Shaping an antibody Fv against a bacterial SUI1 domain

This site poses a mixed chemical problem: basic side chains, hydrophobic side chains and the backbone of a strand lie together beside a helix, and a binder must accommodate them all. The target is a bacterial SUI1 domain-containing protein. All structures and binding outcomes here are computed predictions, not measurements.

Target sequence: MSSKRNQSKSIAYQEFGDRSNPEALERSVPDLPPQQQNIRIQATRSGRKGKTVTVMTGFQHSPETLNKLLKQLKSQCGSGGTVKEDTLEIQGDHRQKLLTVLGDLGYKVKISGG

Starting design: VH: EVQLVQSGAEVKKPGSSVKVSCKASGYILRDYIMSWVRQAPGQGLEWMGEINLQKGTTYYAQKFQGRVTITADESTSTAYMELSSLRSEDTAVYYCARAPLGDDYLDYWGQGTLVTVSS VL: NFMLTQPHSVSESPGKTVTISCTRSSGKIGYLDVQWYQQRPGSAPTTVIYRDSLRASGVPDRFSGSIDSSSNSASLTISGLKTEDEADYYCQSDDATEPVSVFGGGTKLTVL

In silico complex, binder last:
């Protein structure tokens, strides 16, 4: 991860030789207000058996906030779930329920899938 | 400076097709959604569809499904909207407008292309 | 899909305040961003408000946008009304499940 940012990237990484403030690189993960977060909700088949999982992407929260949110969402859906970095997953197809729950919490929400 | 420059006005007969172009400059076409919106005389804005070059997808309003085709040519930075089986109700100004990826708002608009369908 | 309903016209005197409403027929107004566009006669639309309440570059502070969840509507408010504000105004929002955008019917603002 060196040069970064090459423009086109179509990202892979960002490298940029210019780091003028070390503190900026150590910044903790921000917690943006929900209204500034665009959440996409989609159902996907997990693993070899094709079981449905509802995946939520686009969060900009600290890991601590994400874990609290996951706990609430698992309770609302009556299902197991996990957090993977900035993505939350809930077992089953809960797209409509999660649209409502996240929307009522203030997030901007869409069901994604095409 | 971002600009969207559309092709000139056209007069068409019923039953024919029209293809409006929208040449983009000041940005890379695939980094944004290109949308098409029309406005019949004295009427409001009507969303027709959009193209997302990064996902390789197009979407059309149900009213136009089957008659509209939205394409783009990245080598010329030009988007196109083709509307077939024209009828007099298709007389309108046709706009291209772009949206940032991941956002729902249109930030730059073309100047509009008047398409008149008359016998 | 859904509809966005606006009054057909509103009018008010220079220096006063006008509010244009935009009511969503199904789904919650606050779940998706609401945009407002201004269109003067003979011109392409321009963006005045995006993401409910953010002003586009160059738009004066007297333009503001808001959401009212209880009436399931958005509002564009223009204070200190000037004659140059006379235009048609359109709200726009997306469907929550289908990849489509919807415009309101438009409101003609007359400045007396």
């Amino acid at each position: 991860m060196s040069s970064k940012r090459n423009q086109s990237k179509s990202i892979a990484y960002q490298e940029f030789g210019d780091r003028s403030n070390p503190e900026a690189l150590e910044r903790s993960v921000p917690d943006l207000p929900p209204q500034q977060q665009n959440i996409r909700i989609q159902a996907t088949r997990s693993g070899r058996k094709g079981k449905t999982v509802t995946v939520m992407t686009g969060f900009q929260h600290s890991p601590e906030t994400l874990n609290k949110l996951l706990k609430q969402l698992k309770s609302q859906c009556g299902s197991g779930g996990t957090v993977k970095e900035d993505t939350l997953e809930i077992q089953g197809d809960h797209r409509q329920k999660l649209l409502t729950v996240l929307g009522d919490l203030g997030y901007k929400v869409k069901i994604s899938g095409g | 400076e971002v600009q969207l420059v559309q092709s000139g006005a056209e007069v068409k007969k019923p039953g024919s097709s029209v293809k409006v172009s929208c040449k983009a400059s000041g940005y890379i076409l695939r980094d944004y959604i290109m949308s098409w919106v029309r406005q019949a005389p004295g009427q409001g804005l009507e969303w027709m569809g959009e193209i997302n070059l990064q996902k390789g997808t197009t979407y059309y309003a149900q009213k136009f499904q089957g008659r509209v085709t939205i394409t783009a040519d990245e080598s010329t930075s030009t988007a196109y909207m083709e509307l077939s089986s024209l009828r007099s109700e298709d007389t309108a100004v046709y706009y291209c407008a772009r949206a940032p990826l991941g956002d729902d708002y249109l930030d730059y608009w073309g100047q509009g292309t008047l398409v008149t369908v008359s016998s | 899909n859904f509809m966005l309903t606006q009054p057909h016209s509103v009018s008010e005197s220079p220096g006063k305040t006008v509010t244009i409403s935009c009511t969503r027929s199904s789904g919650k107004i606050g779940y998706l961003d609401v945009q407002w566009y201004q269109q003067r006669p003979g011109s392409a639309p321009t963006t005045v408000i995006y993401r409910d309440s953010l002003r586009a570059s160059g738009v004066p502070d007297r333009f503001s946008g808001s959401i009212d969840s209880s009436s399931n509507s958005a509002s564009l408010t223009i204070s200190g009304l000037k004659t140059e504000d006379e235009a048609d105004y359109y709200c726009q929002s997306d469907d929550a499940t289908e990849p489509v955008s919807v415009f309101g019917g438009g409101t003609k603002l007359t400045v007396l």

Binder residues are marked HC (heavy chain) or LC (light chain), and unmarked residues belong to the target. Numbering is sequential along each chain. Each mutant is made from, and compared with, the working design, meaning the best so far.

Problem: LC P99, in CDR-L3, has no steady contact with the target. How does LC P99T fare?

Solution: It ranks lower and is set aside. The mutant cannot be placed reliably, so contacts offer no explanation, though proline's rigid ring may help shape the loop.

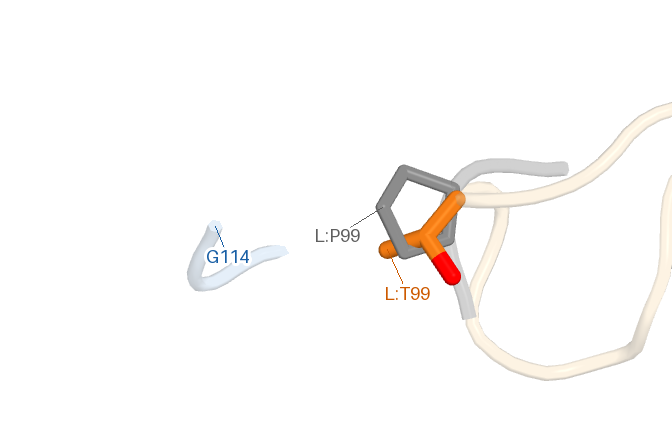
LC P99T is overlaid on the earlier pose near target G114, with the old side chain gray, the new one orange and target residues blue. Dashes in these pictures mark polar contacts in a single prediction; the text counts only contacts that most of the models share.

Problem: LC G30, in CDR-L1, hydrogen-bonds through its backbone to K108, and LC T97, in CDR-L3, rests against I111. What do LC G30S and LC T97M do together?

Solution: The pair ranks far higher and enters the working design. LC S30 keeps the backbone bond, while LC M97 reaches both I111 on the strand and Q96 on the helix. Methionine's long, flexible side chain plausibly improves packing, but neither mutation is tested alone.

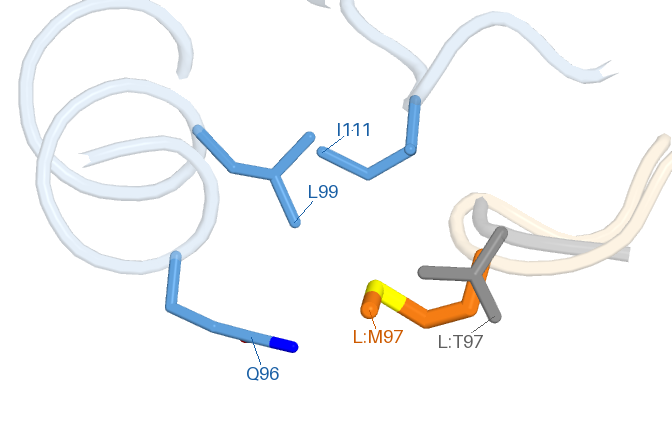
LC T97M is shown with target Q96, L99 and I111.

Problem: LC L54, in CDR-L2, makes no lasting target contact. Does LC L54I matter?

Solution: The rank is about the same, and leucine stays. Isoleucine also has no steady partner, which probably explains the indifference.

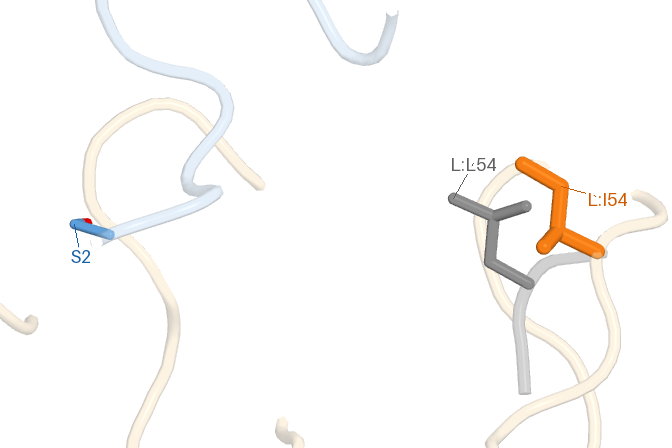
LC L54I is shown with target S2.

Problem: HC T57, in CDR-H2, has no steady partner, while LC R51, in CDR-L2, lies against the like-charged R5. What follows from HC T57Q with LC R51D?

Solution: This mutant ranks lower and is dropped. HC Q57 only grazes G113, and LC D51 forms no steady pair with R5. Target R40 also loses its hydrogen bond to HC G102 and its salt bridge to HC D104. Those losses may outweigh any relief of repulsion, and either mutation could be responsible.

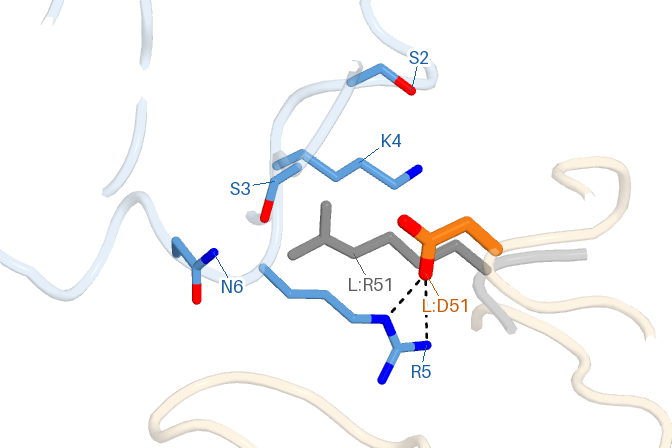
LC R51D is shown with target S2 through N6.

Problem: LC S30 bonds through its backbone to K108, and LC R51 sits against R5. How do LC S30I and LC R51T fare?

Solution: They rank far lower, and neither is kept. No dependable pose emerges, so contacts cannot show whether the bulky isoleucine, the loss of arginine or both are at fault.

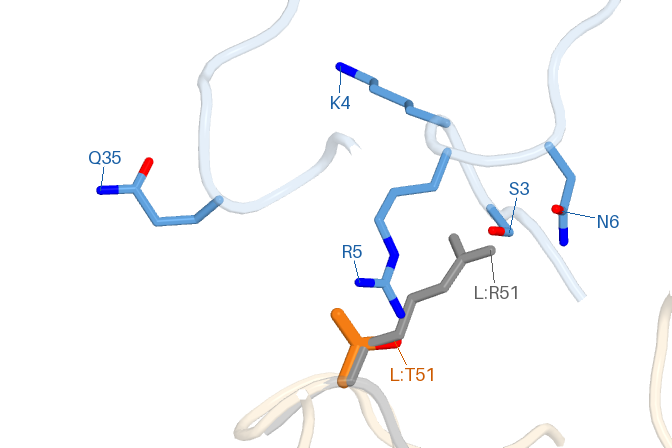
LC R51T is overlaid on the earlier pose, with target S3 through N6 and Q35.

Problem: HC Y105, in CDR-H3, brushes M1, and LC P99 has no steady contact. What comes of HC Y105S with LC P99L?

Solution: The mutant ranks far lower and is discarded. HC S105 has no steady partner, and LC L99 grazes G113. The pose shifts, breaking the links from HC G102 and HC D104 to R40 and the salt bridge from LC K28 to target D104. Both mutants lacking the proline fall, which fits a role in loop shape, although HC Y105S may contribute here.

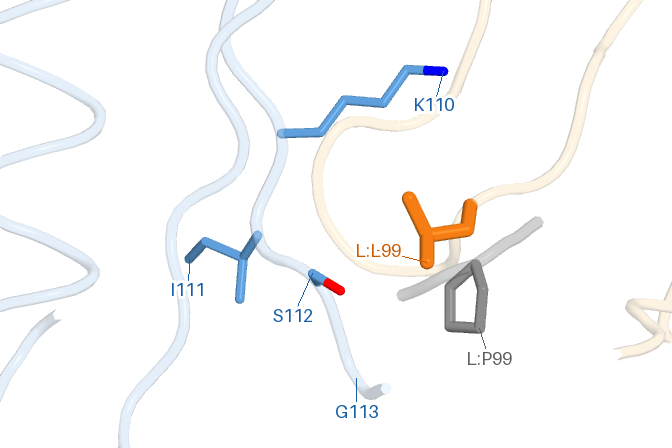
LC P99L is shown with target K110 through G113.

Problem: LC A96, in CDR-L3, nestles against L99 and shares a backbone-to-backbone hydrogen bond with I111. What does LC A96G do?

Solution: It ranks far lower, so alanine stays. The backbone bond survives, but the L99 contact goes, the pose shifts, and HC D104 loses its salt bridge to R40. Alanine's methyl group probably supplies hydrophobic packing and also restrains the loop.

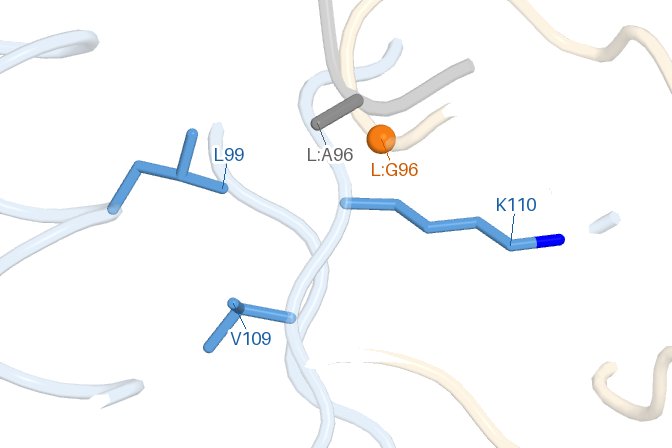
LC A96G is shown with target L99, V109 and K110.

Problem: HC Y59, in CDR-H2, lightly touches G113, and LC S30 has its backbone bond to K108. Where do HC Y59R and LC S30D place the design?

Solution: Far lower, and both are left behind. The Fv adopts a different pose, in which HC R59 has no steady contact and the LC D30 backbone bonds to K110 instead. The new charges may favor another docking arrangement, but their effects cannot be separated.

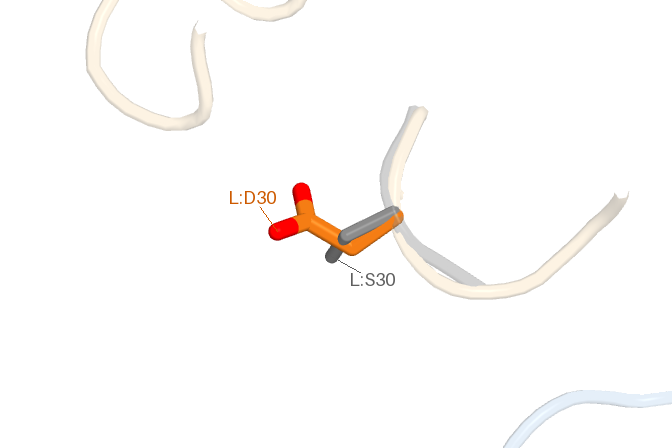
LC S30D is shown with the old binder overlaid on the new pose and no target residue near enough to draw.

Problem: HC Y59 skims G113, and the framework residue LC Y50 skims M1. What happens with HC Y59Q and LC Y50S?

Solution: The rank holds about level, and the working design is unchanged. Neither new residue makes a steady contact, and HC G102 loses its bond to R40. Both tyrosines appear peripheral, and that one bond seems dispensable.

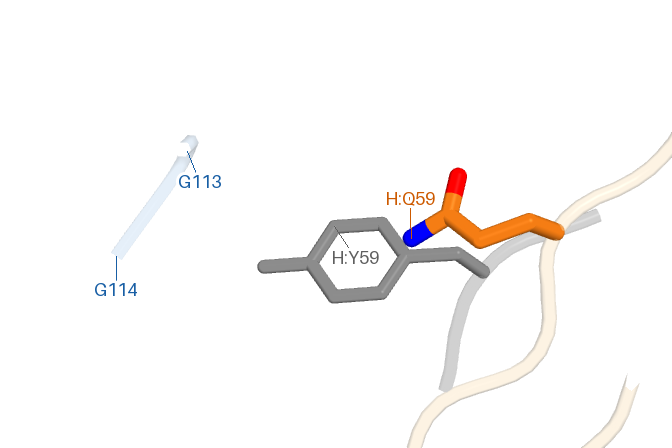
HC Y59Q is shown with target G113 and G114.

Problem: LC Y31, in CDR-L1, lies against T100, G103 and V109, hydrogen-bonds to target D104, and pairs backbones with V109. How does LC Y31F compare?

Solution: It ranks about the same, and tyrosine is retained. Phenylalanine keeps the packing and the backbone bond, and touches target D104 without a hydrogen bond. The ring and backbone therefore seem to matter more than the hydroxyl.

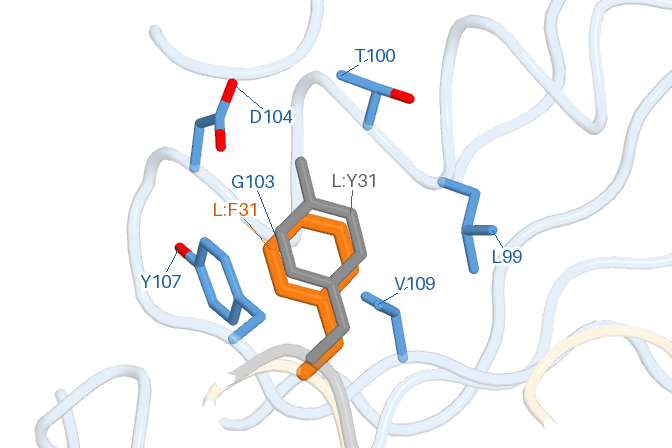
LC Y31F is shown with target L99, T100, G103, D104, Y107 and V109.

Problem: HC L101, in CDR-H3, lacks a steady contact, while LC A96 touches L99 and bonds to the I111 backbone. What about HC L101P with LC A96L?

Solution: The pair ranks far lower and is dropped. In a different pose, LC L96 leans on I111 without the backbone bond, and HC P101 has no steady partner. Leucine may be too large, though proline could also distort CDR-H3.

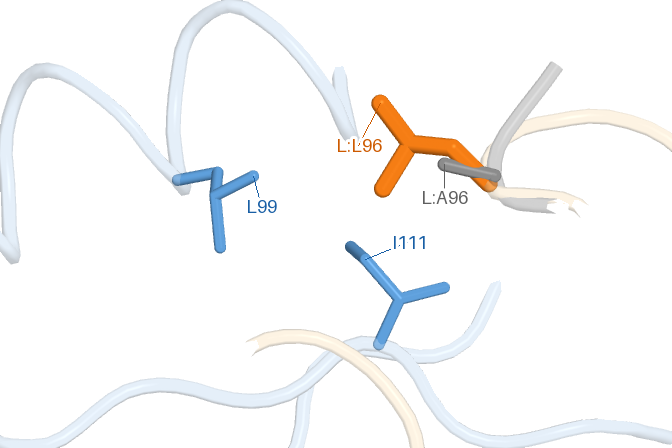
LC A96L is shown with target L99 and I111, the old binder overlaid on the new pose.

Problem: HC D103, in CDR-H3, forms a salt bridge with R5, and LC D52, in CDR-L2, forms one with K108. What is the effect of HC D103M and LC D52S?

Solution: The rank is essentially unchanged, and neither is adopted. HC M103 grazes R5, N38 and R40, and LC S52 grazes K108. As the pose shifts, LC D33 trades its K108 salt bridge for a hydrogen bond to N38, LC R51 bonds to N38 and the Q36 backbone, and HC G102 loses its bond to N38. The new hydrogen bonds may offset the lost charge pairs.

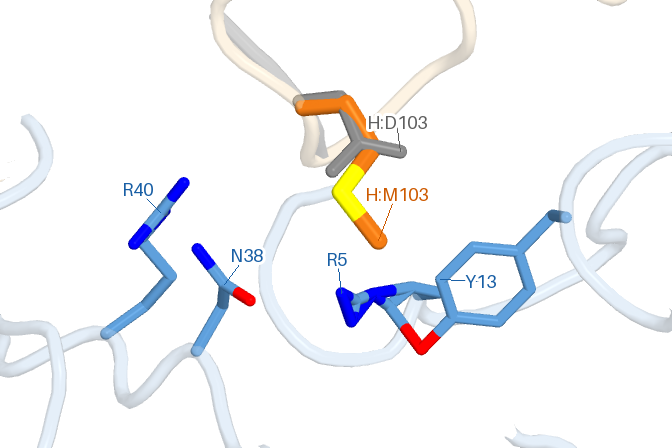
HC D103M is shown with target R5, Y13, N38 and R40, the old binder overlaid on the new pose.

Problem: LC A96 meets L99 with its methyl group and I111 with its backbone. What does LC A96L do alone?

Solution: It ranks far lower and is not kept. Leucine touches L99, but in a different pose without the I111 bond. This mutation suffices for a large drop, probably because its bulk holds the two backbones apart.

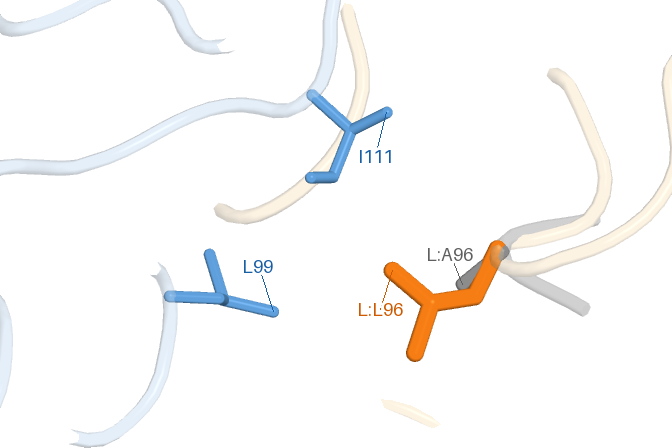
LC A96L alone is shown with target L99 and I111, the old binder overlaid on the new pose.

Problem: HC D103 pairs with R5, and LC A96 contacts L99 and I111. How do HC D103E and LC A96E fare?

Solution: Together they rank far lower and are discarded. The Fv docks differently, with HC E103 just brushing R40 and LC E96 just brushing Q96 and I111. A long, charged side chain likely suits this snug hydrophobic spot poorly, though the HC mutation may share the blame.

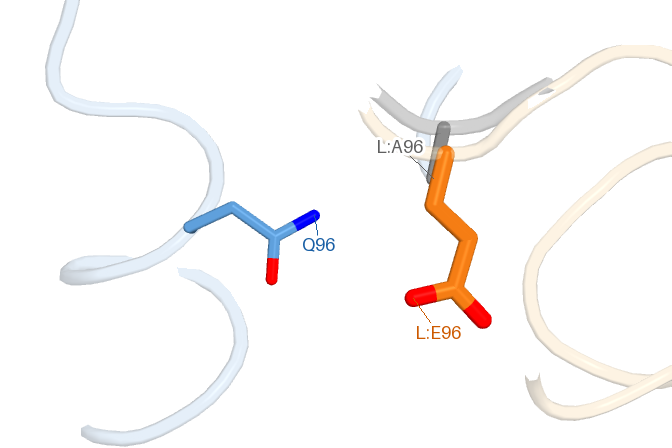
LC A96E is shown with target Q96, the old binder overlaid on the new pose.

Problem: LC D33, in CDR-L1, lies against K108 and forms salt bridges with both K108 and R5. What does LC D33N bring?

Solution: It ranks higher and joins the working design. LC N33 gives up the salt bridges, stays against K108 and hydrogen-bonds to N38, while LC R51 gains a bond to the Q36 backbone. An amide can both donate and accept hydrogen bonds and costs less to remove from water than a carboxylate, which may explain the gain.

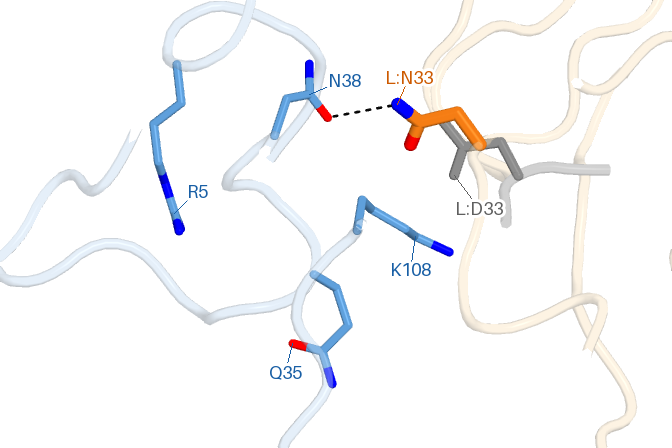
LC D33N is shown with target R5, Q35, N38 and K108.

Problem: HC G102, in CDR-H3, hydrogen-bonds through its backbone to N38 and R40. What results from HC G102D?

Solution: The two designs rank about level, so glycine remains. In a shifted pose, HC D102 keeps the N38 bond, loses the one to R40, and touches S3, bonding to its side chain and backbone. Gains and losses seem to cancel.

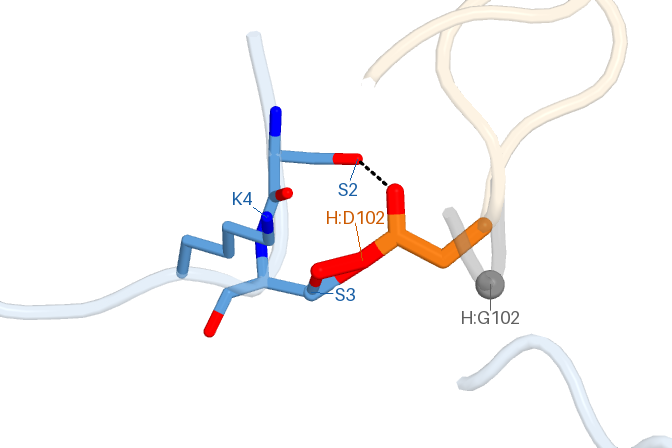
HC G102D is shown with target S2, S3 and K4.

The best design overall carries LC G30S, LC D33N and LC T97M. It ranks far higher than the start, and its interface is predicted with confidence.

Final design: VH: EVQLVQSGAEVKKPGSSVKVSCKASGYILRDYIMSWVRQAPGQGLEWMGEINLQKGTTYYAQKFQGRVTITADESTSTAYMELSSLRSEDTAVYYCARAPLGDDYLDYWGQGTLVTVSS VL: NFMLTQPHSVSESPGKTVTISCTRSSGKISYLNVQWYQQRPGSAPTTVIYRDSLRASGVPDRFSGSIDSSSNSASLTISGLKTEDEADYYCQSDDAMEPVSVFGGGTKLTVL

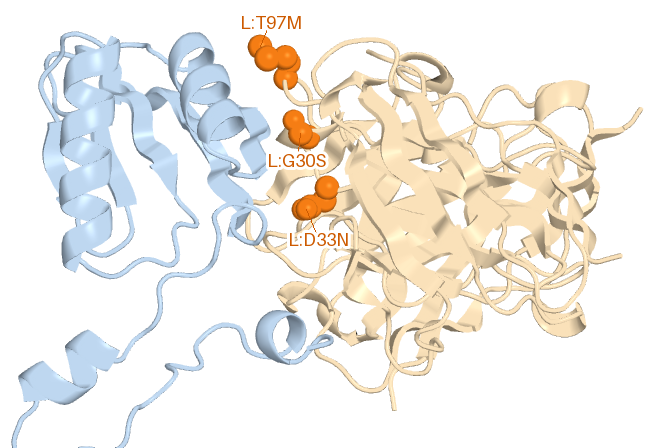
The whole final complex is shown with the target pale blue, the binder pale orange and side chains that differ from the start as orange spheres.

The predictions favor an interface carried mainly by the light chain, with backbone hydrogen bonds from LC positions 30, 31, 32 and 96 to the target strand spanning K108 to I111. The clearest preference is for alanine at LC 96, against L99, since glycine and the larger residues tried all rank far lower. An aromatic ring, tyrosine or phenylalanine, serves at LC 31 against the helix. Serine at LC 30 and methionine at LC 97 are favored as a pair, the methionine spanning Q96 and I111.

Around this core, the predictions favor a neutral amide at LC 33, facing N38, even with a target lysine alongside. Salt bridges join LC D52 to K108, LC D94 to K110 and LC K28 to target D104, though the first appears replaceable and the other two residues are never varied. HC positions 102 and 103 add polar contacts around N38 and R40 and tolerate some change. The predictions disfavor replacing LC P99 and, on the weaker evidence of paired mutations, replacing LC R51 or putting isoleucine or aspartate at LC 30.